Student: How does a nanobody grip a surface where charged arginines lie among tyrosines and greasy loop residues? That is the problem posed by this site on a DUF4367 domain-containing protein from a Thermoleophilaceae bacterium.

The target is: MSRRRNAPVPLDDASVEGRIQGEAARARGSRIPVYYPTARAPASLFLRDPRVYAITAPGGRAFSSYRMTLKADEIGQYYGIQGTAWKDAPILSGPAEEERRGGRTFEVFKDGDRVRLVAWRTPQGVYWVSNTLLQTLSERQMLAIAESTRPL

The starting nanobody is: QVQLQESGGGLVQPGGSLRLSCAASGFTSSTYNSSWVRQAPGEGREWVSFISGDSGSTYYADSVKGRFTIARDNVKNTLYLLMDSLKSDDTAVYYCAKEGEDRGGLFGIYWGQGTQVTVSS

Predicted structure:
Amino acid sequence: MSRRRNAPVPLDDASVEGRIQGEAARARGSRIPVYYPTARAPASLFLRDPRVYAITAPGGRAFSSYRMTLKADEIGQYYGIQGTAWKDAPILSGPAEEERRGGRTFEVFKDGDRVRLVAWRTPQGVYWVSNTLLQTLSERQMLAIAESTRPL
Amino acid sequence: QVQLQESGGGLVQPGGSLRLSCAASGFTSSTYNSSWVRQAPGEGREWVSFISGDSGSTYYADSVKGRFTIARDNVKNTLYLLMDSLKSDDTAVYYCAKEGEDRGGLFGIYWGQGTQVTVSS
């Protein structure tokens, strides 16, 4: 059996479309830096303009937030890149595995053996890549998409 | 705060019919993407059906196409799966799942507890 090298992570380039989405989120009023992806799952497509909104925490405080949504190749499977000024957002509570990549630290949240979210934290807010409903993106894809993100 | 509750499962003979329901509460809008997913004993999760929040377009796995119908009632915040011509291979726990924002606007994917469907003679 021949020695097997790690296969490349299957990804498409998103540099142009991702930046357009990032600039649109800024234009729509995001009050936090917008991270946009430069890589995406194969054959996935950005859906509509990004959403820019406020998340209201218990007690009524509002936090600037955004979401970019992509339709994955599989029917009914959507993933996204999100950010919020709400550093203690409950979606990021619970145990996570840490991964250091490219000078950045990522938190990997799992459901069983599949990745649910890959998150990173900044002084201005918290950000994550959310997997599809059936978590069809691999851990390697999720981490690569997160690492591909750049701030605006 | 978001809750999804499935009902309508049970034991049925091959060729029979069932209607599954999924009551939703705690979302800020009723127009989000919704799915039925099933898991047979010892198997991974299998997507069954999807309804788009925006357009209401419906989609089905090949294994159920022509036999199952997804529908939603936005007034009752209830998702349905109408299951006809059931086969033993349809035996599984059926879950509803919704993408949406809770009352605070936090976007997530939410799952119900599941309802058992058993097709046997």
């Amino acid at each position: 059996m021949s020695r097997r090298r790690n296969a490349p992570v299957p990804l498409d380039d998103a540099s142009v479309e991702g930046r357009i989405q990032g600039e649109a989120a800024r234009a729509r009023g995001s009050r936090i830096p917008v991270y946009y992806p430069t890589a995406r799952a194969p054959a996935s497509l950005f859906l509509r303009d990004p959403r820019v909104y406020a998340i209201t925490a218990p007690g009524g405080r509002a936090f600037s937030s955004y979401r970019m949504t992509l339709k994955a190749d599989e029917i009914g499977q959507y993933y996204g890149i999100q950010g919020t000024a709400w550093k203690d957002a409950p979606i990021l509570s619970g145990p996570a595995e840490e991964e250091r990549r490219g000078g950045r630290t990522f938190e990997v949240f799992k459901d069983g053996d599949r990745v649910r979210l890959v998150a990173w934290r900044t002084p201005q807010g918290v950000y994550w890549v959310s997997n599809t409903l059936l978590q069809t993106l691999s851990e390697r894809q999720m981490l690569a998409i997160a690492e591909s993100t750049r701030p605006l | 705060q978001v809750q999804l509750q499935e009902s309508g499962g049970g034991l049925v003979q091959p060729g029979g019919s069932l209607r599954l329901s999924c009551a939703a509460s705690g979302f800020t809008s009723s127009t989000y993407n919704s799915s039925w997913v099933r898991q047979a004993p010892g198997e991974g999760r299998e997507w069954v059906s999807f309804i788009s929040g925006d357009s209401g377009s419906t989609y089905y796995a090949d294994s159920v196409k022509g036999r199952f119908t997804i529908a939603r009632d936005n007034v009752k915040n209830t998702l349905y799966l109408l299951m006809d011509s059931l086969k033993s291979d349809d035996t599984a726990v059926y879950y509803c799942a919704k993408e949406g924002e809770d009352r605070g606007g936090l976007f997530g994917i939410y799952w119900g507890q599941g309802t058992q469907v058993t097709v046997s003679s």

Tutor: It has to suit both polar and nonpolar groups at close quarters. All the structures and outcomes we discuss are computed predictions, not measurements. Mutations are always in the binder, and numbering is sequential along each chain, with no antibody scheme. Each candidate is compared with the parent sequence, the best design so far.

Student: Before I put p.Glu101Tyr on the order sheet, does it hurt binding?

Tutor: No, it is predicted to help. In CDR3, Glu101 forms a salt bridge with target Arg51. Tyrosine gives up the charge but lies against both Arg51 and target Tyr53, while binder Leu106 gains contact with target Trp128. The ring's broader packing probably outweighs the lost ion pair. This becomes the parent sequence.

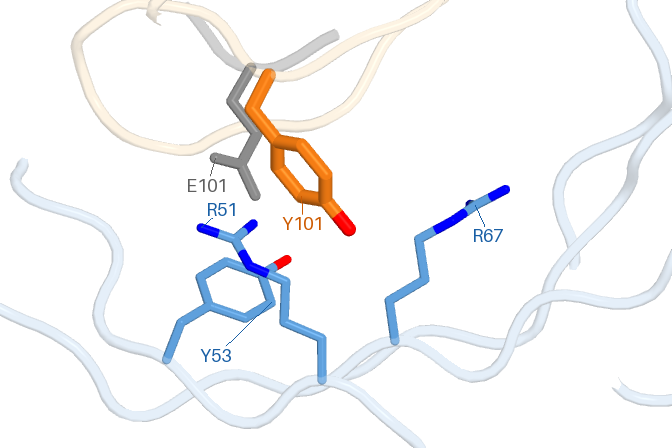
The p.Glu101Tyr site, with the old side chain gray, the new one orange, and target Arg51, Tyr53 and Arg67 blue. Throughout, dashed lines are the polar contacts of just the one model drawn; the description keeps to bonds found in a majority of the models.

Student: Is p.Ala97Val + p.Tyr101Glu enhancing, neutral or detrimental for affinity?

Tutor: Strongly detrimental, by prediction, with no reliable docking. Binder Ala97 rests against target Leu133, and Tyr101 against target Arg51 and Tyr53. Since the starting design docks with Glu101, suspicion falls on valine, whose branch may crowd Leu133.

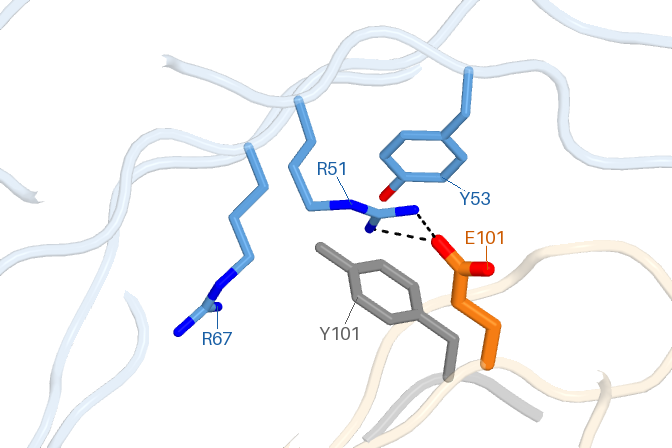
The p.Tyr101Glu site with target Arg51, Tyr53 and Arg67.

Student: Would p.Ser35Thr + p.Gly104Asn compromise the binder's hold?

Tutor: Yes, the modelled hold is far poorer, and no clear complex emerges. Binder Ser35 only grazes target Leu133, while Gly104 hydrogen-bonds to target Thr56, backbone to backbone. That pairing may need glycine's flexibility, but either mutation could be responsible.

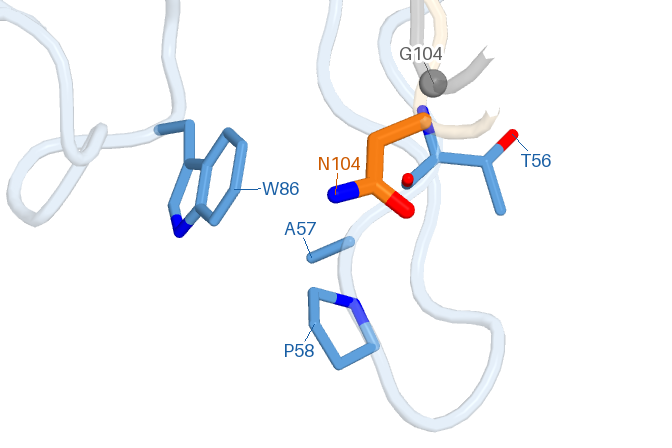
The p.Gly104Asn site with target Thr56, Ala57, Pro58 and Trp86.

Student: Would ordering p.Gly105Phe + p.Phe107Asn + p.Ile109Leu cost me binding?

Tutor: Yes, predicted binding suffers badly, and the binder's placement becomes uncertain. In the parent's CDR3, Gly105 brushes target Tyr53 and Ile55, Phe107 leans on target Arg67, and Ile109 meets target Leu133. Adding one ring, removing another and moving a branch could each disturb the loop's fit.

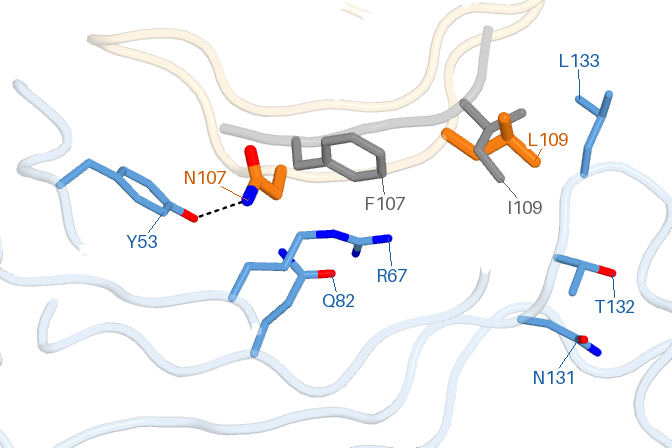
The p.Phe107Asn + p.Ile109Leu sites with target Tyr53, Arg67, Gln82 and Leu133.

Student: How would you classify p.Asp54Trp?

Tutor: As strongly detrimental to predicted affinity. In this parent, Asp54 of CDR2 forms a salt bridge with target Arg48. Tryptophan cannot replace that charge, and the candidate has no trustworthy bound arrangement. The ion pair may help position CDR2 in this particular sequence.

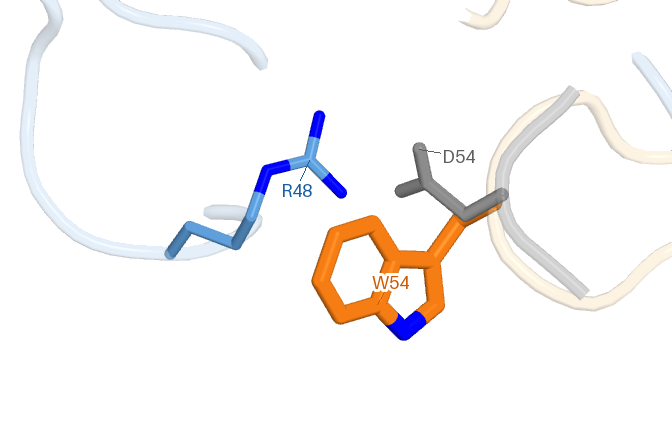
The p.Asp54Trp variant laid onto the parent's pose, beside target Arg48.

Student: Is p.Phe107His likely to loosen the hold?

Tutor: Yes, the hold is expected to weaken. Like phenylalanine, histidine sits against target Arg67, and it adds a hydrogen bond there. Binder Glu99 also gains a salt bridge to that arginine. Those gains don't explain the decline; perhaps the larger, less polar ring covers the surface better and sheds water more cheaply.

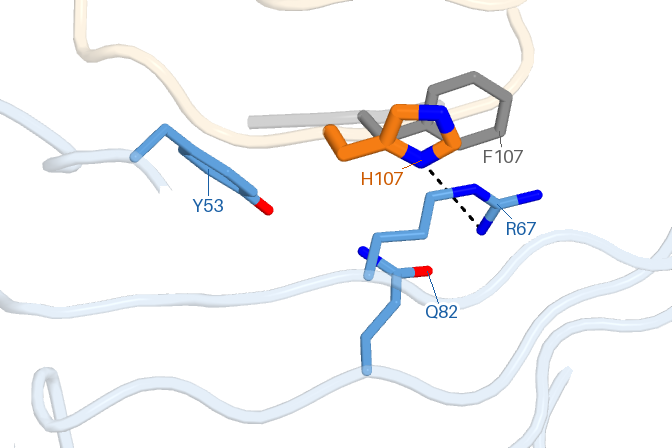
The p.Phe107His site with target Tyr53, Arg67 and Gln82.

Student: Before I order p.Ser35Gly + p.Phe50Tyr + p.Leu106Asp, does it hurt binding?

Tutor: Yes, severely in the prediction, which finds no settled complex. Binder Ser35 is at the edge of target Leu133, Phe50 covers target Gly76 and Tyr78, and Leu106 nestles against target Ile91 and Trp128. Putting a carboxylate against that last, hydrophobic patch looks costly, although its effect isn't isolated.

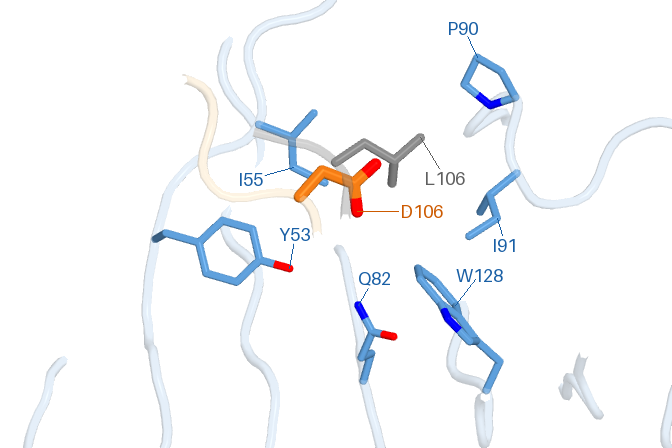
The p.Leu106Asp site with target Ile55, Pro90, Ile91 and Trp128.

Student: Enhancing, neutral or detrimental: p.Tyr101Ile + p.Gly105Phe + p.Leu106Ile?

Tutor: Heavily detrimental, as computed, with no dependable docking. The binder loses its ring against target Arg51 and Tyr53, adds bulk where Gly105 skims target Tyr53 and Ile55, and reshapes the side chain facing target Ile91 and Trp128. All the replacements are hydrophobic, which suggests that shape matters as well as greasiness.

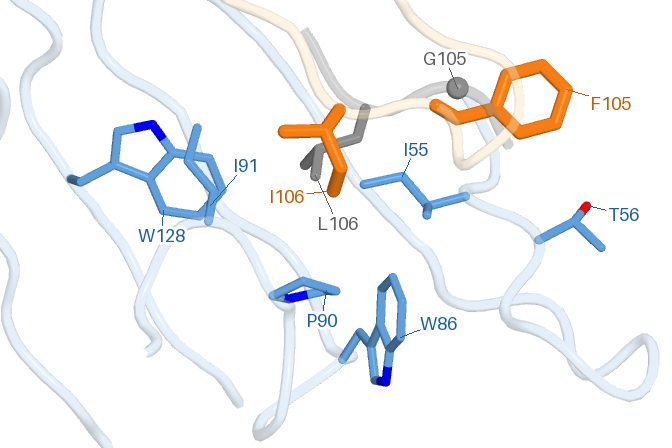
The p.Gly105Phe + p.Leu106Ile sites laid onto the parent's pose, with target Ile55, Trp86, Ile91 and Trp128.

Student: Would p.Phe50His + p.Ala97Ile + p.Tyr101Asn compromise the grip?

Tutor: Yes, the predicted grip is much worse, and the binder cannot be placed with confidence. Smaller polar groups replace Phe50, against target Gly76 and Tyr78, and Tyr101, against target Arg51 and Tyr53. Position 97 again grows beside target Leu133. Lost packing and crowding are both plausible.

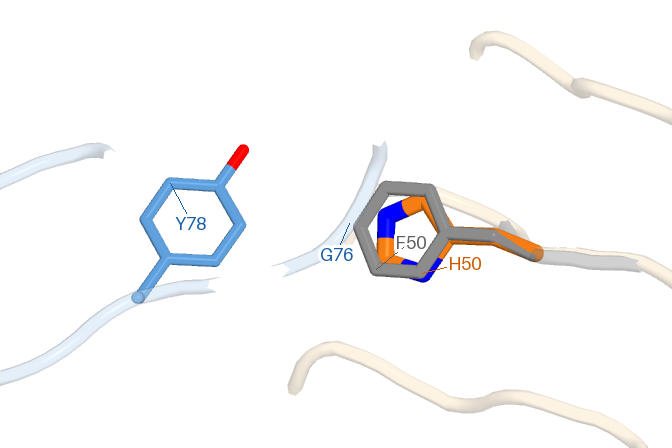
The p.Phe50His site laid onto the parent's pose, with target Gly76 and Tyr78.

Student: If p.Thr31Asp + p.Tyr32Leu + p.Ser35Tyr goes on the order sheet, does binding suffer?

Tutor: No, predicted binding improves. In CDR1, positions 31 and 32 go from no steady contact to grazing target Arg51. Where serine hardly reaches target Leu133, Tyr35 presses on it and on target Gly76, hydrogen-bonding to the glycine's backbone. Binder Phe50 also gains target Ile75. Glycine leaves its backbone accessible, so tyrosine seems well suited here, though the credit can't be divided. All three mutations carry forward.

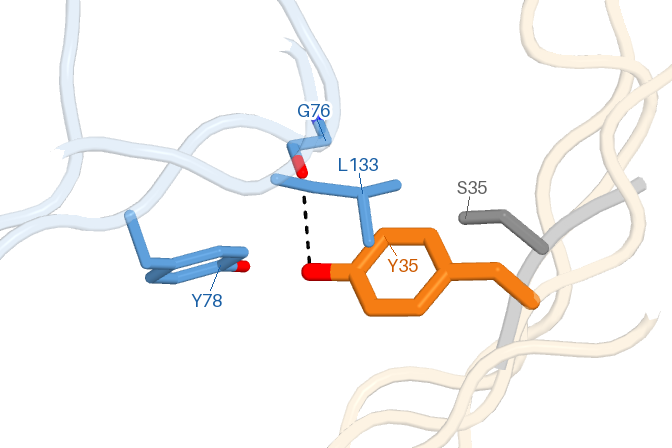
The p.Ser35Tyr site with target Gly76, Tyr78 and Leu133.

Student: Which class does p.Asn33Ser + p.Gly105Val + p.Phe107Asp fall into?

Tutor: Detrimental, by a wide predicted margin, with no credible complex. Binder Asn33 is shortened beside target Tyr78, Gly105 is enlarged near target Tyr53 and Ile55, and Phe107 loses its ring against target Arg67 and Gln82. An aspartate facing arginine sounds attractive, but it doesn't rescue this combination.

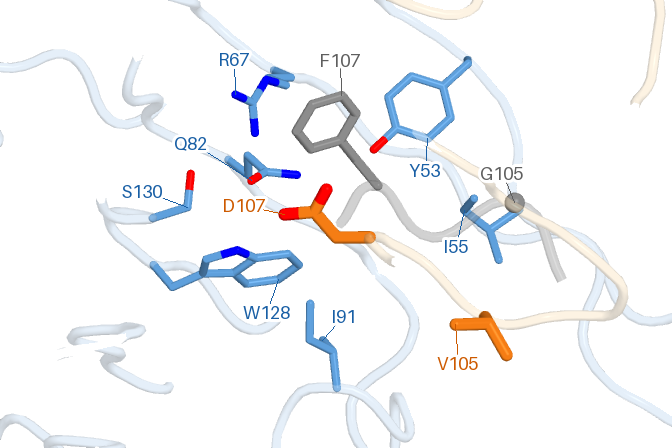
The p.Gly105Val + p.Phe107Asp sites with target Tyr53, Ile55, Arg67 and Gln82.

Student: Would p.Tyr35Ser + p.Tyr101Glu weaken the hold?

Tutor: Yes, the modelled hold weakens, and the binder shifts. Ser35 loses the bond to target Gly76 and only brushes target Leu133 and Leu134, while binder Phe50 leaves target Ile75. Glu101 recovers its salt bridge with target Arg51 but lacks the ring's packing. The tyrosines therefore seem to matter as a pair, even with binder Asp31 and Leu32 retained.

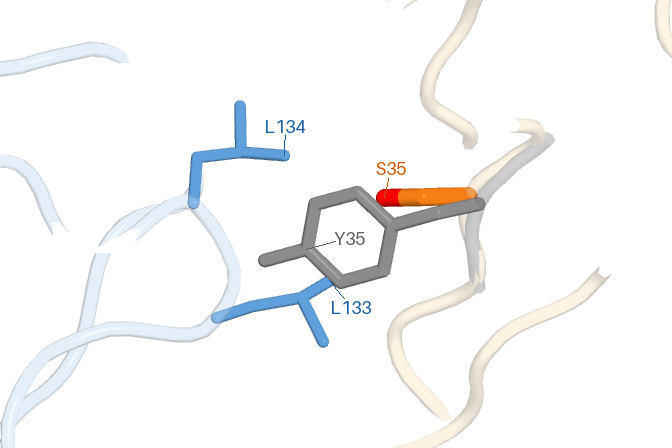
The p.Tyr35Ser site, with the old binder laid onto the new pose, beside target Leu133 and Leu134.

Student: Before I order p.Ser52Phe, does it harm binding?

Tutor: Yes, computed binding falls sharply, leaving no convincing placement. Ser52 in CDR2 makes only glancing contact with target Tyr78. A light contact need not mean spare room, and a phenyl ring may simply not fit.

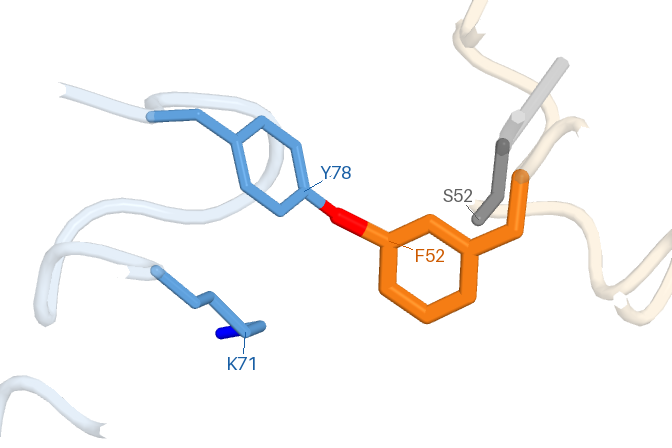
The p.Ser52Phe site with target Lys71 and Tyr78.

Student: How do you classify p.Asn33Tyr?

Tutor: As very detrimental in the model, which loses any clear docking. Asn33 in CDR1 already fits against target Tyr78, so a much larger side chain probably overfills the space.

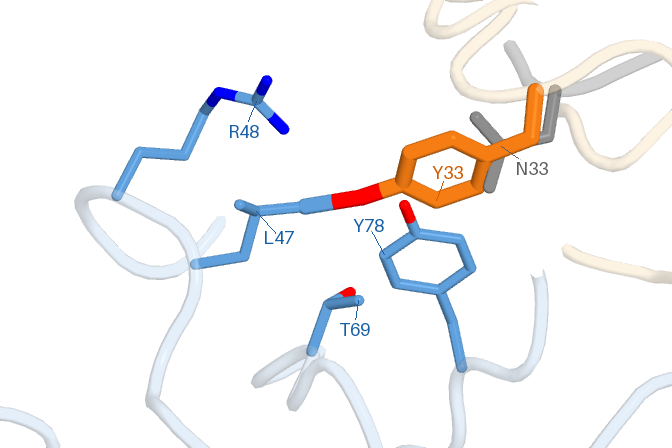
The p.Asn33Tyr site with target Leu47, Arg48, Thr69 and Tyr78.

Student: Would p.Ser29Phe + p.Asp54Trp compromise the hold?

Tutor: Unlikely; the hold is predicted to tighten. Phe29 lies against target Arg51, which serine only grazes, and Trp54 rests on target Leu47 and Arg48. In this parent, Asp54 no longer has its salt bridge and merely brushes Leu47, so replacing it may cost less than before. Phe29 could also contribute, and both enter the parent sequence.

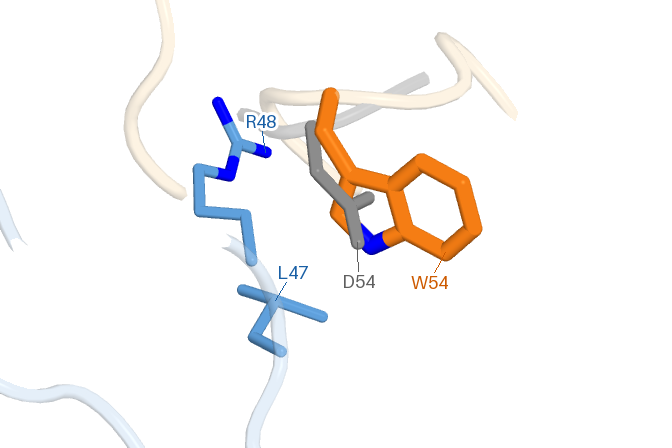
The p.Asp54Trp site with target Leu47 and Arg48.

Student: Would ordering p.Trp54Lys + p.Ile109Met hurt binding?

Tutor: Yes, predicted binding suffers greatly, with no reliable bound structure. Lysine removes the ring against target Leu47 and Arg48 and brings a positive charge near that arginine. Methionine puts a more flexible chain where Ile109 meets target Leu133. Either could do the damage.

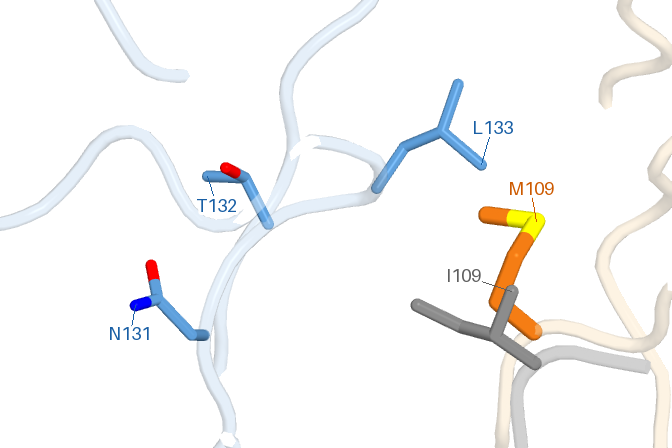
The p.Ile109Met site with target Asn131, Thr132 and Leu133.

Student: Is p.Phe29Ser + p.Ser57Arg enhancing, neutral or detrimental?

Tutor: Enhancing, by prediction. Binder position 29 gives up target Arg51, and position 57 has no steady target contact before or after, so their own contacts don't explain the gain. Binder Trp54, however, now also reaches target Thr69 and Tyr78, which suggests an indirect adjustment of CDR2. Both mutations are kept.

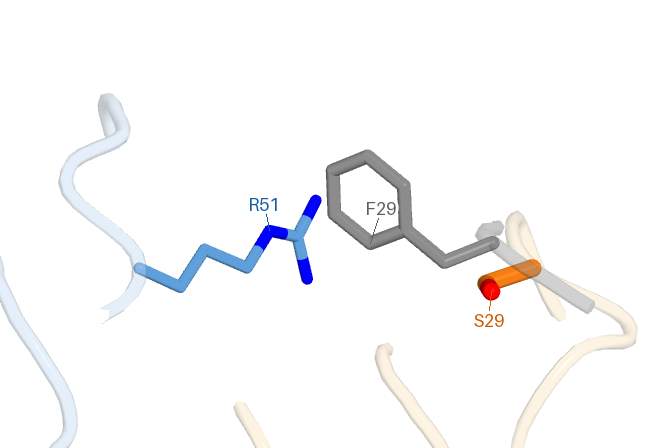
The p.Phe29Ser site with target Arg51.

Student: Is p.Phe50Trp likely to compromise the grip?

Tutor: Yes, the expected grip is far weaker, and docking becomes uncertain. Binder Phe50 fits against target Ile75 and Gly76, on the loop that binder Tyr35 also contacts. The larger indole probably crowds this region.

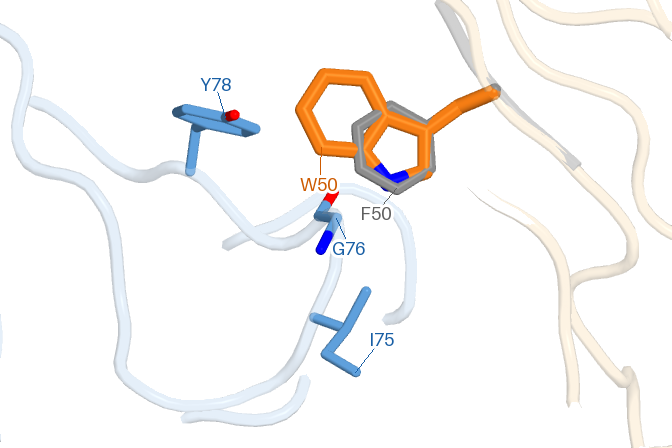
The p.Phe50Trp variant laid onto the parent's pose, with target Ile75, Gly76 and Tyr78.

Student: Which design comes out best overall?

Tutor: The one carrying p.Thr31Asp + p.Tyr32Leu + p.Ser35Tyr + p.Asp54Trp + p.Ser57Arg + p.Glu101Tyr. It is predicted to be far better than the start, and its interface is modelled with confidence.

Its sequence is: QVQLQESGGGLVQPGGSLRLSCAASGFTSSDLNSYWVRQAPGEGREWVSFISGWSGRTYYADSVKGRFTIARDNVKNTLYLLMDSLKSDDTAVYYCAKEGYDRGGLFGIYWGQGTQVTVSS

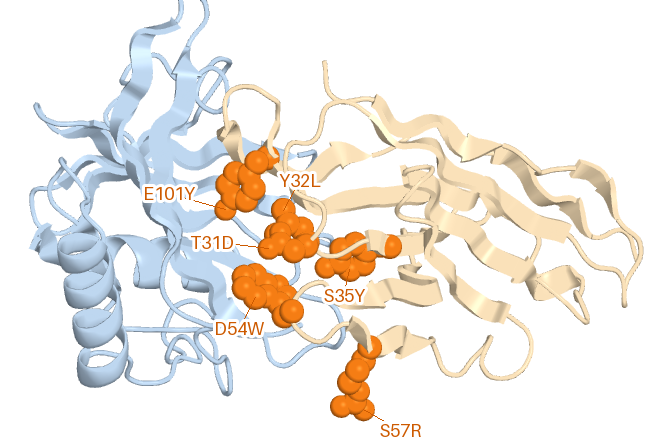
The whole final complex, with the target pale blue, the binder pale orange and side chains that differ from the start as orange spheres.

Student: So what does this target want from a binder?

Tutor: The predictions favor aromatic rings against its arginines, whose flat tips and long stems offer packing surface as well as charge. Binder Tyr101 meets target Arg51 and Tyr53, and Phe107 meets target Arg67 and Gln82. Trp54 spans target Leu47, Arg48, Thr69 and Tyr78, with a backbone hydrogen bond to Arg48, although it is favored only alongside other mutations.

Against the target's loops, they favor closely fitted, mostly hydrophobic side chains. Binder Tyr35 links target Gly76 and Leu133, Trp47 and Phe50 share target Ile75, Ile109 and Trp111 share target Leu133, and Leu106 sits on target Ile91.

They argue against extra bulk at binder Asn33, Phe50, Ser52 and probably Ala97, and against histidine at 107. More tentatively, since the evidence comes from combined mutations, they favor keeping binder Gly104 for its backbone pairing with target Thr56, keeping Gly105 small, and avoiding lysine at binder position 54 or aspartate at 106 and 107.